# A minibinder against a BlaI/MecI/CopY family regulator

Our target was a BlaI/MecI/CopY family transcriptional regulator from Bombilactobacillus bombi, possibly just one domain of it.

The target sequence: MHREEIHIKKLTNKELQIMQVFWNSEIPLSARNVIQIDPSMSQNTVQTLVRKLLLNDFLKVATVDYSGTVLARKYLPLISEKEYFLSVFPISKIKQFINAFIDTTDNKKDLENIKKRVESKIEKFNSSGNN

The site was mostly helical. Target Phe85, Phe89, Phe97 and Phe101 formed an aromatic surface, bordered by polar residues such as Asn13, Asn24, Glu81 and Asp106. The binder, 77 residues long, met it with its second and third helices.

The starting binder: NKIEEILKETEKIYKKAYKKAPKEKRSLIKSIYRAIKKMLKELLEEHKKEKDKKEKEEIEDDAFLVKFMFQFLLKLV

Folding the sequences together gives this model.
Amino acid sequence: MHREEIHIKKLTNKELQIMQVFWNSEIPLSARNVIQIDPSMSQNTVQTLVRKLLLNDFLKVATVDYSGTVLARKYLPLISEKEYFLSVFPISKIKQFINAFIDTTDNKKDLENIKKRVESKIEKFNSSGNN
Amino acid sequence: NKIEEILKETEKIYKKAYKKAPKEKRSLIKSIYRAIKKMLKELLEEHKKEKDKKEKEEIEDDAFLVKFMFQFLLKLV
């Protein structure tokens, strides 16, 4: 994995919606299967965007198999949901979530555990001199 | 308003996840949801103040990604 150069292309909202169907599936899916799972999208839209996701290396052809009565390509994700998540969220948004979590939780024990972890980490910096 | 729709969808996702979850995980799911909801409400307020159409669309896209973050975090619980 190259830390600096490989940027996963940001998906449109509809492309992400389709990828979520694939990521939630344990088996390869055809475009028809995607529509059956999420009927909010039209057949033309799904077929067009699955082709685009294939060309942009978000999906790969896993097999050719029956989808209903017709042979069709079935696809698997090339990019995992975790990989995509980590590629699209800037550190500032992750920090916002952490701050929002601390601000809104009603679980005092979680806050005490977070406090202990922060204090331990800070102490490790002080004692190791790794500033 | 697009962000209000995302807030409604996020609440539906939360309610389903909370109901399905083991009792010991429900507190964490609720805490995550509250954080996500706070982030979405802040984006909604930014959206109301913003007058430029392109900037409004960027805020809408950010809200969609925050919903995606919530869905992903729920899988880790």

All structures and binding outcomes here came from computation, and none was measured. At each step, a script made swaps in the working design, the best binder found so far.

## The aromatic surface and its rim

Step 1 was S31N/F68V. Binder Ser31 had touched target Phe101 and hydrogen-bonded to Thr105, while binder Phe68 lay across target residues including Leu16, Trp23, Tyr84 and Phe85. The pair ranked lower. Asn31 added a hydrogen bond to target Asp106, but Val68 reached only Leu16. Lost packing may have mattered, at least in this version of the binder.

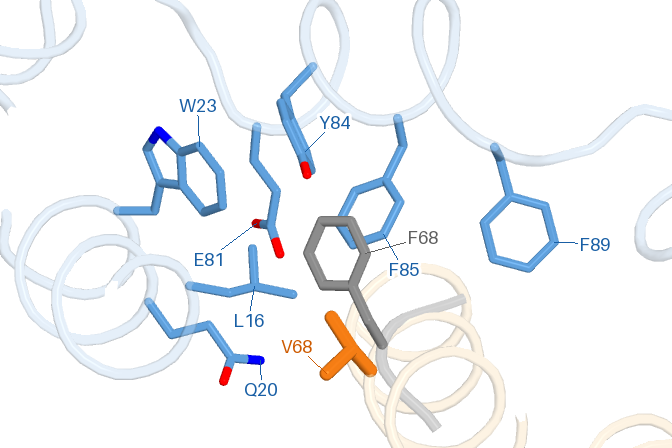
F68V, with the old side chain gray, the new one orange, and target residues including Leu16, Trp23 and Phe85 blue. These views use one predicted model apiece and draw its polar contacts as dashes; the text goes by what most predictions agree on, which may be fewer bonds.

Step 2, S31N/R34K, repeated the serine swap and changed binder Arg34, which had touched target Thr104 and formed a salt bridge with Asp106. Binding was predicted to weaken. Both replacements kept the old partners, so the contacts offered no clear explanation.

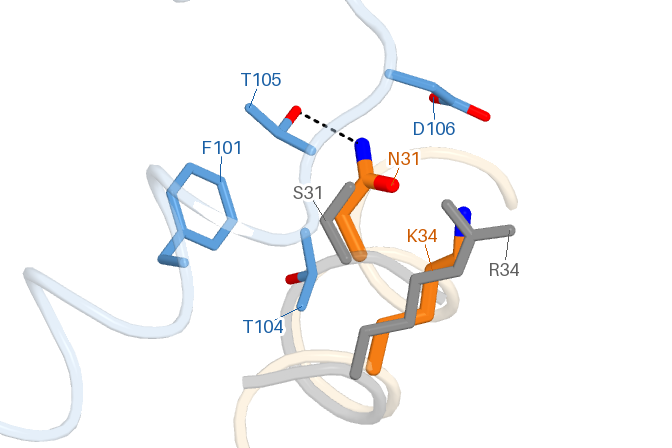
S31N/R34K beside target Phe101, Thr104, Thr105 and Asp106.

In step 3 came K38Y/M39Q. Binder Lys38 had rested against target Ala100, Asp103 and Thr104, and binder Met39 against target Lys93, Gln96 and Phe97. This design ranked lower. Tyr38 only grazed the target, and Gln39 kept just Phe97. The original flexible chains probably followed this surface better.

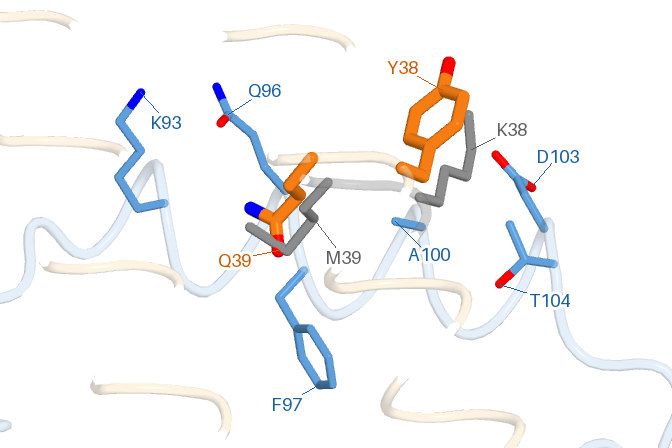
K38Y/M39Q with target Lys93, Gln96, Phe97, Ala100, Asp103 and Thr104.

Step 4, I32W/F64L, changed binder Ile32, on target Phe97, and binder Phe64, on target Asn13 and Leu16. The prediction was weaker binding. Trp32 also reached target Phe101, but binder Leu28 lost that ring and binder Ser31 lost its hydrogen bond. Leu64 let go of Leu16. The bulky tryptophan may have disturbed its neighbours, though either swap could have been responsible.

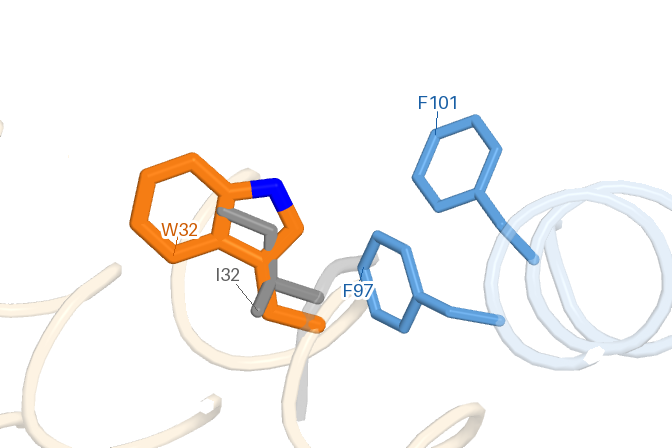
I32W against target Phe97 and Phe101.

Step 5 was F64L/K75M. Binder Lys75 had hydrogen-bonded to target Asn24 and formed a salt bridge with Glu81. The design ranked far lower. Leu64 again lost target Leu16, and Met75 merely brushed Glu81. Methionine has neither lysine's charge nor its hydrogen-bond donor, which plausibly contributed.

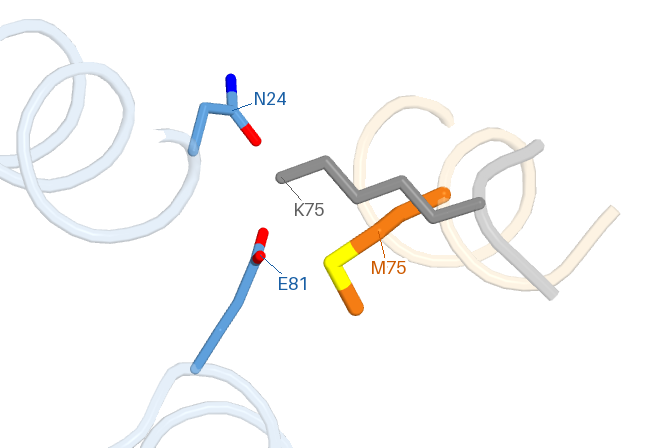
K75M near target Asn24 and Glu81.

## Along the binder's third helix

Step 6, D61H/F64H, replaced binder Asp61, which had skimmed target Asn13, along with Phe64. The ranking stayed about level, and the working design was retained. His61 made only light contact, while His64 lost target Leu16 but hydrogen-bonded to Asn13. Binder Lys30 and Glu42 also gained polar links to target Asp106 and Gln96, respectively, so gains may have offset losses.

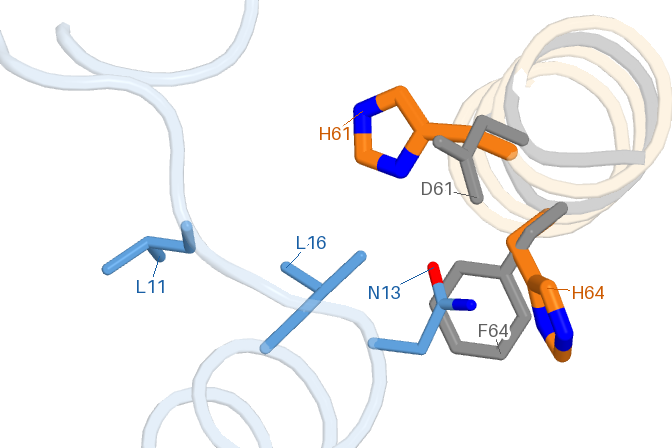
D61H/F64H beside target Leu11, Asn13 and Leu16.

Step 7 brought S31N/F72L. Binder Phe72 had lain against target Glu81, Lys82 and Phe85. Predicted binding was essentially unchanged, and neither swap was kept. Leu72 still met Glu81 and Phe85, and Asn31 preserved the bond to target Thr105. Leucine apparently supplied much of the ring's packing.

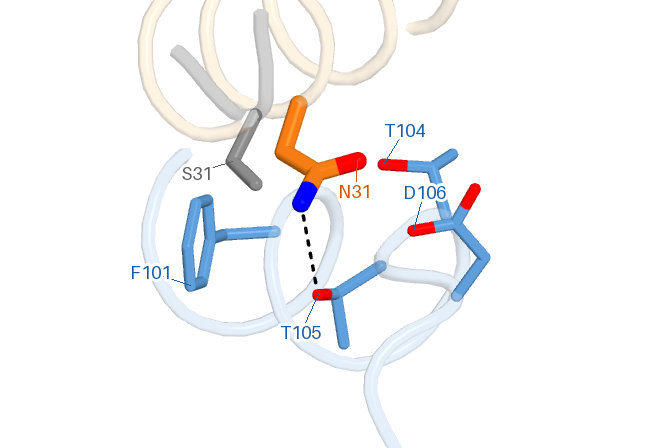
S31N among target Phe101, Thr104, Thr105 and Asp106.

In step 8, M39E/L65Q changed binder Met39, beside target Phe97, and binder Leu65, on target Phe89. It was predicted to weaken binding greatly. Glu39 kept only a faint contact with target Lys93, Gln65 turned to target Lys10, Leu11 and Tyr84, and binder Ile32 lost Phe97. Polar groups are costly to remove from water and probably made poor covers for these rings.

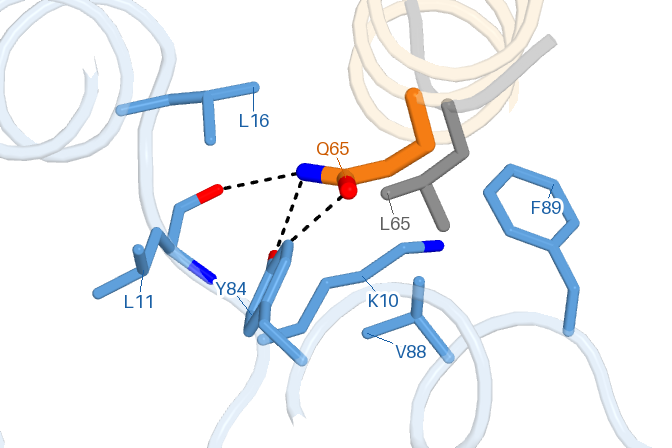
L65Q with target residues including Lys10, Leu11, Tyr84 and Phe89.

Step 9, S31N/F68Q, returned to binder Ser31 by target Thr105 and to the broad footprint of binder Phe68. It ranked lower. Asn31 gained a bond to target Asp106, but Gln68 touched only target Leu16, suggesting the same packing loss as with valine.

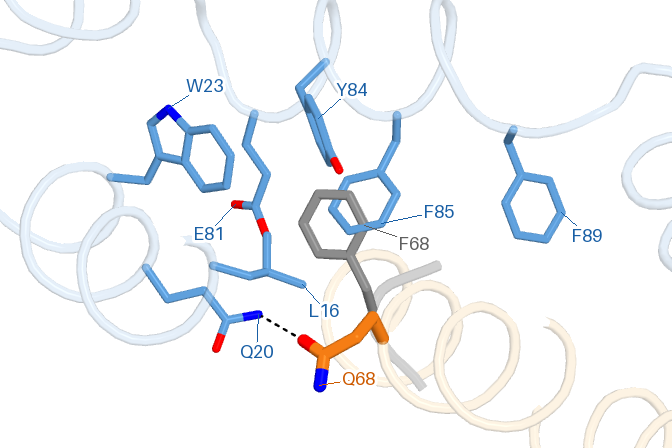
F68Q facing target residues including Leu16, Gln20, Trp23 and Phe85.

Step 10 was D62T/M69F. Binder Asp62 had grazed target Lys93, and binder Met69 had sat among target Phe85, Phe89 and Phe97. The pair ranked higher and became the working design. Thr62 remained a light contact, and Phe69 met the same rings. Binder Leu65 gained target Phe85 and binder Val66 gained target Phe89, while the footprints of binder Phe64 and Phe68 narrowed. A rigid ring may have filled this aromatic cluster better, although neither swap was tested alone.

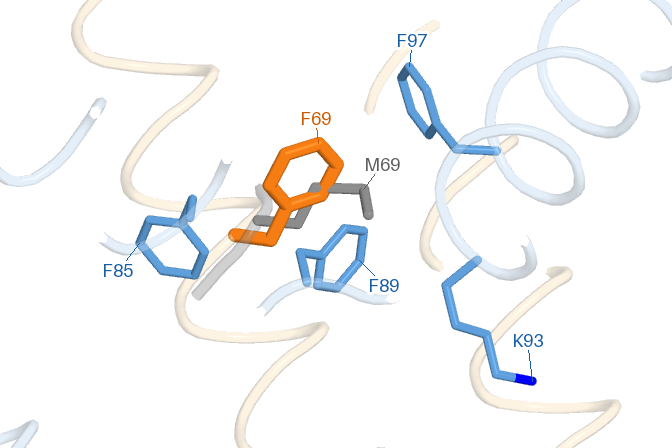
M69F among target Phe85, Phe89, Lys93 and Phe97.

## Around target Phe85 and Gln20

With Thr62 and Phe69 carried forward, step 11 tried L65W/K75Y. Binder Leu65 had touched target Phe85 and Phe89, and binder Lys75 had held target Asn24 and Glu81. The result ranked far lower. No reliable bound arrangement emerged, so crowding by tryptophan and loss of the lysine's charge remained guesses.

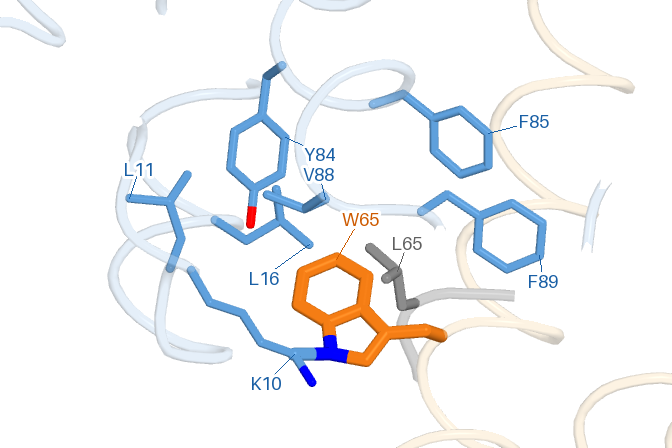
L65W with target residues including Tyr84, Phe85, Val88 and Phe89.

Step 12, L65I/Q71D, changed the same leucine and binder Gln71, by then only lightly touching target Gln20. Predicted binding weakened. Asp71 stayed marginal, Ile65 lost target Phe85, and binder Val66 lost target Phe89. Isoleucine branches closer to the backbone than leucine, and that shape may have fitted less well.

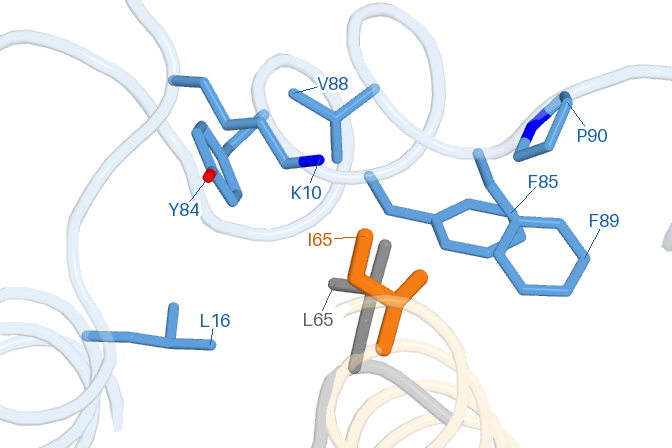
L65I near target residues including Phe85, Val88 and Phe89.

In step 13, F68Y/L73I altered binder Phe68, now on target Leu16, Gln20 and Phe85, and binder Leu73, on target Phe97. It ranked below the working design. Both replacements kept their partners, but binder Leu65 lost Phe85, perhaps reflecting a small shift in packing.

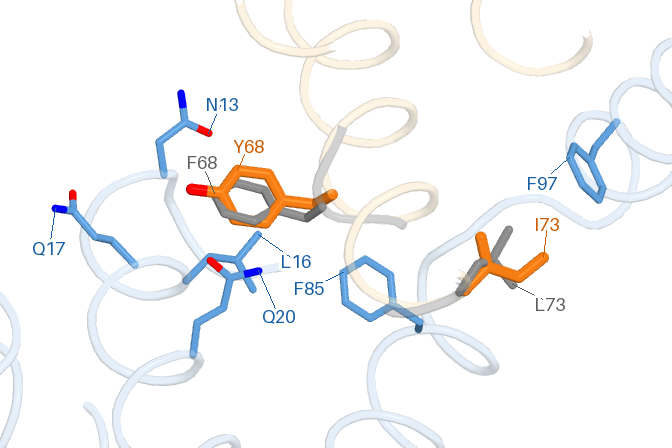
F68Y/L73I with target residues including Leu16, Gln20, Phe85 and Phe97.

Step 14 was R34K/D61L. Besides its salt bridge, binder Arg34 had a hydrogen bond to the backbone of target Thr104, and binder Asp61 now had one to target Asn13. Binding was predicted to weaken sharply. The salt bridge survived, but both hydrogen bonds went, as did that between binder Lys75 and target Asn24. These losses plausibly added up: lysine lacks arginine's spread of donors, and leucine's side chain cannot hydrogen-bond.

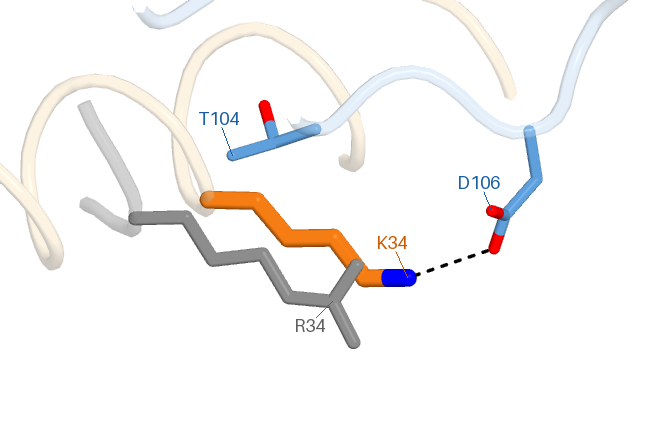
R34K beside target Thr104 and Asp106.

Step 15, F68Q/Q71E, replaced binder Phe68 and Gln71, both neighbours of target Gln20. The pair ranked lower. Gln68 kept target Leu16 and Phe85 and hydrogen-bonded to Gln20, while Glu71 found no lasting partner. These contacts did not settle the cause.

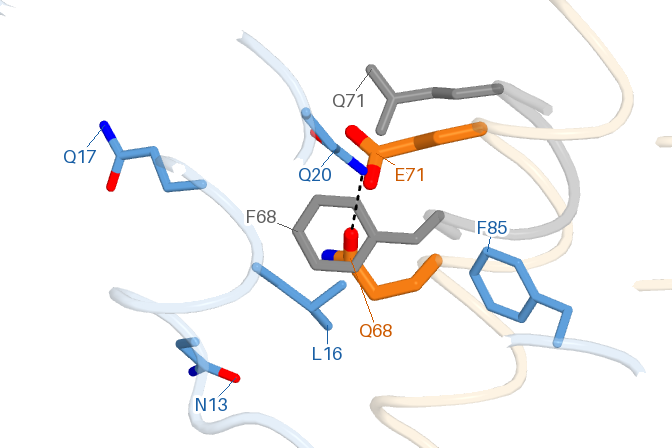
F68Q/Q71E near target Asn13, Leu16, Gln17, Gln20 and Phe85.

Step 16, E42N/F68Y, revisited the tyrosine and changed binder Glu42, which had brushed target Gln96. The prediction was again weaker binding. Asn42 made no consistent contact, and Tyr68 kept the phenylalanine's partners. Its hydroxyl may have been awkward to accommodate, but tyrosine was never tried alone.

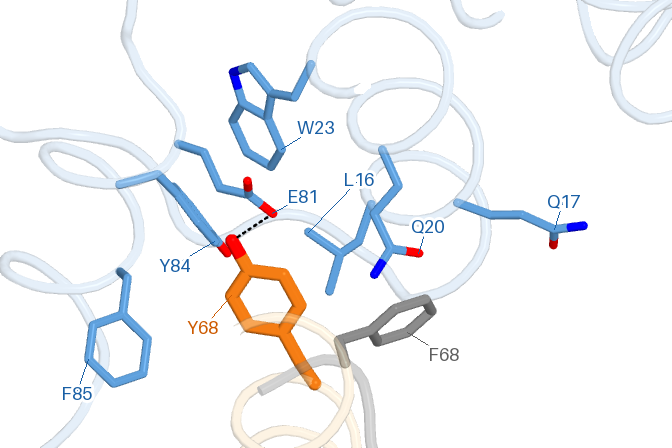
F68Y facing target residues including Leu16, Gln20 and Phe85.

## Around target Phe97

Step 17 was F69Y/K75N. Binder Phe69 had sat in the aromatic cluster, and binder Lys75 had linked target Asn24 and Glu81. This ranked lower. Tyr69 lost target Phe85, and Asn75 kept only a hydrogen bond to Glu81. Either a hydroxyl in nonpolar surroundings or the missing salt bridge could have explained it.

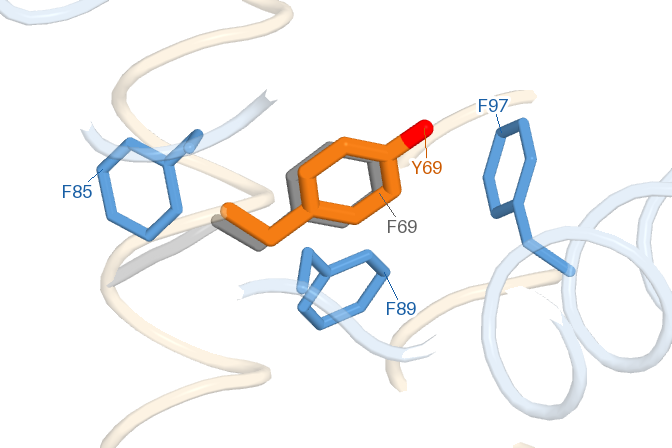
F69Y among target Phe85, Phe89 and Phe97.

In step 18, I36Y/L73I changed binder Ile36 and Leu73, both of which had rested on target Phe97. The design ranked much lower. Tyr36 still touched that ring, but Ile73 lost steady contact, and binder Phe69 lost Phe97 too. The larger tyrosine may have wedged the surfaces apart.

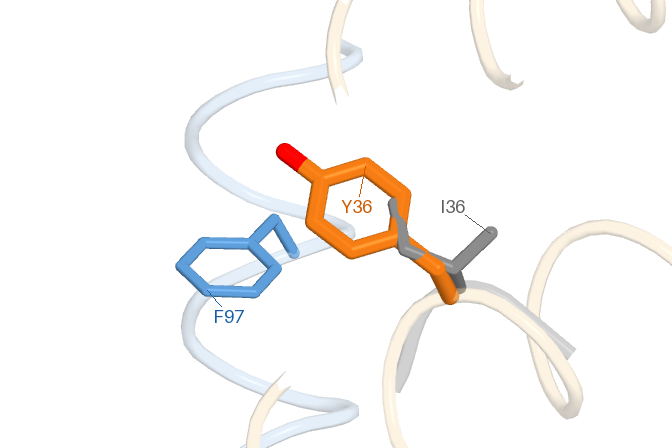
I36Y against target Phe97.

Step 19 was I32L/F68S. Binder Ile32 had touched target Phe97, and binder Phe68 had met target Leu16, Gln20 and Phe85. The pair was predicted to strengthen binding and became the working design. Leu32 spanned target Phe97 and Phe101, Ser68 retained Leu16 and Phe85, and binder Phe64 regained Leu16. Serine may have made room for that neighbour, or leucine's gain may have outweighed a cost at position 68.

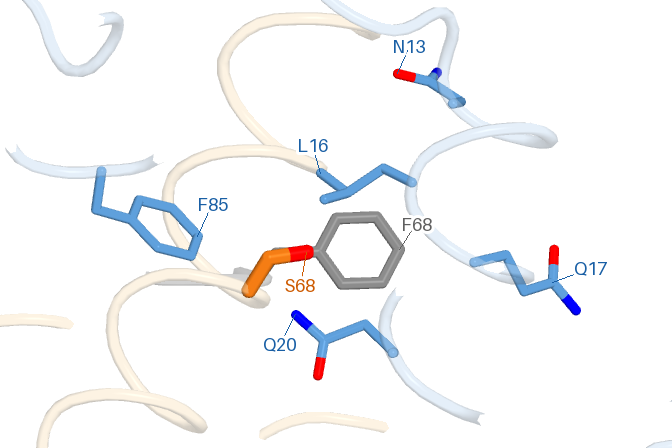
F68S near target Asn13, Leu16, Gln17, Gln20 and Phe85.

## The whole interface

That design, carrying I32L/D62T/F68S/M69F, was the best overall. It ranked higher than the start, and its interface was predicted with confidence.

The final binder: NKIEEILKETEKIYKKAYKKAPKEKRSLIKSLYRAIKKMLKELLEEHKKEKDKKEKEEIEDTAFLVKSFFQFLLKLV

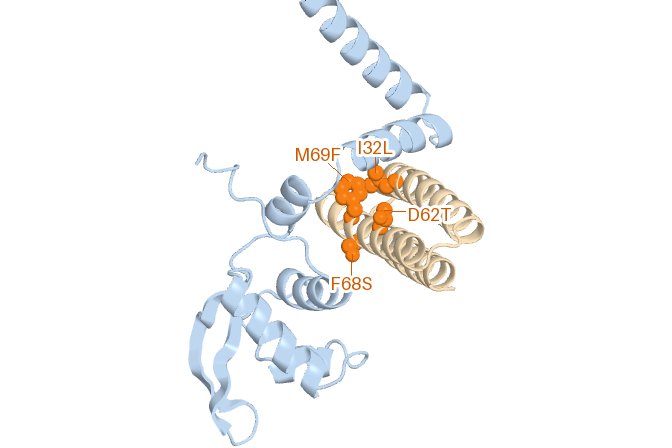
The final complex, with the target pale blue, the binder pale orange, and side chains that differ from the start as orange spheres.

So what did this target want? The predictions favored a closely fitted, nonpolar cover for its phenylalanines, supplied by binder Leu32, Ala35, Ile36, Met39, Leu65, Val66, Phe69, Phe72 and Leu73. Designs with polar swaps at binder positions 39 and 65, large aromatics at 32, 36 or 65, isoleucine at 65 or 73, or tyrosine at 69 all ranked lower.

At the rim, the predictions favored long, positive side chains: binder Arg34 for target Asp106, binder Lys38 for target Asp103, and binder Lys75 for target Glu81 and Asn24. Binder Ser31 and Asp61 supplied hydrogen bonds, while Thr62 and Phe64 added packing.

Binder position 68 did not need a ring in the best design, where serine accompanied Leu32, yet designs with valine, glutamine or tyrosine there ranked lower. Because every swap came with a partner, the predictions most directly favored keeping the pairs D62T/M69F and I32L/F68S together.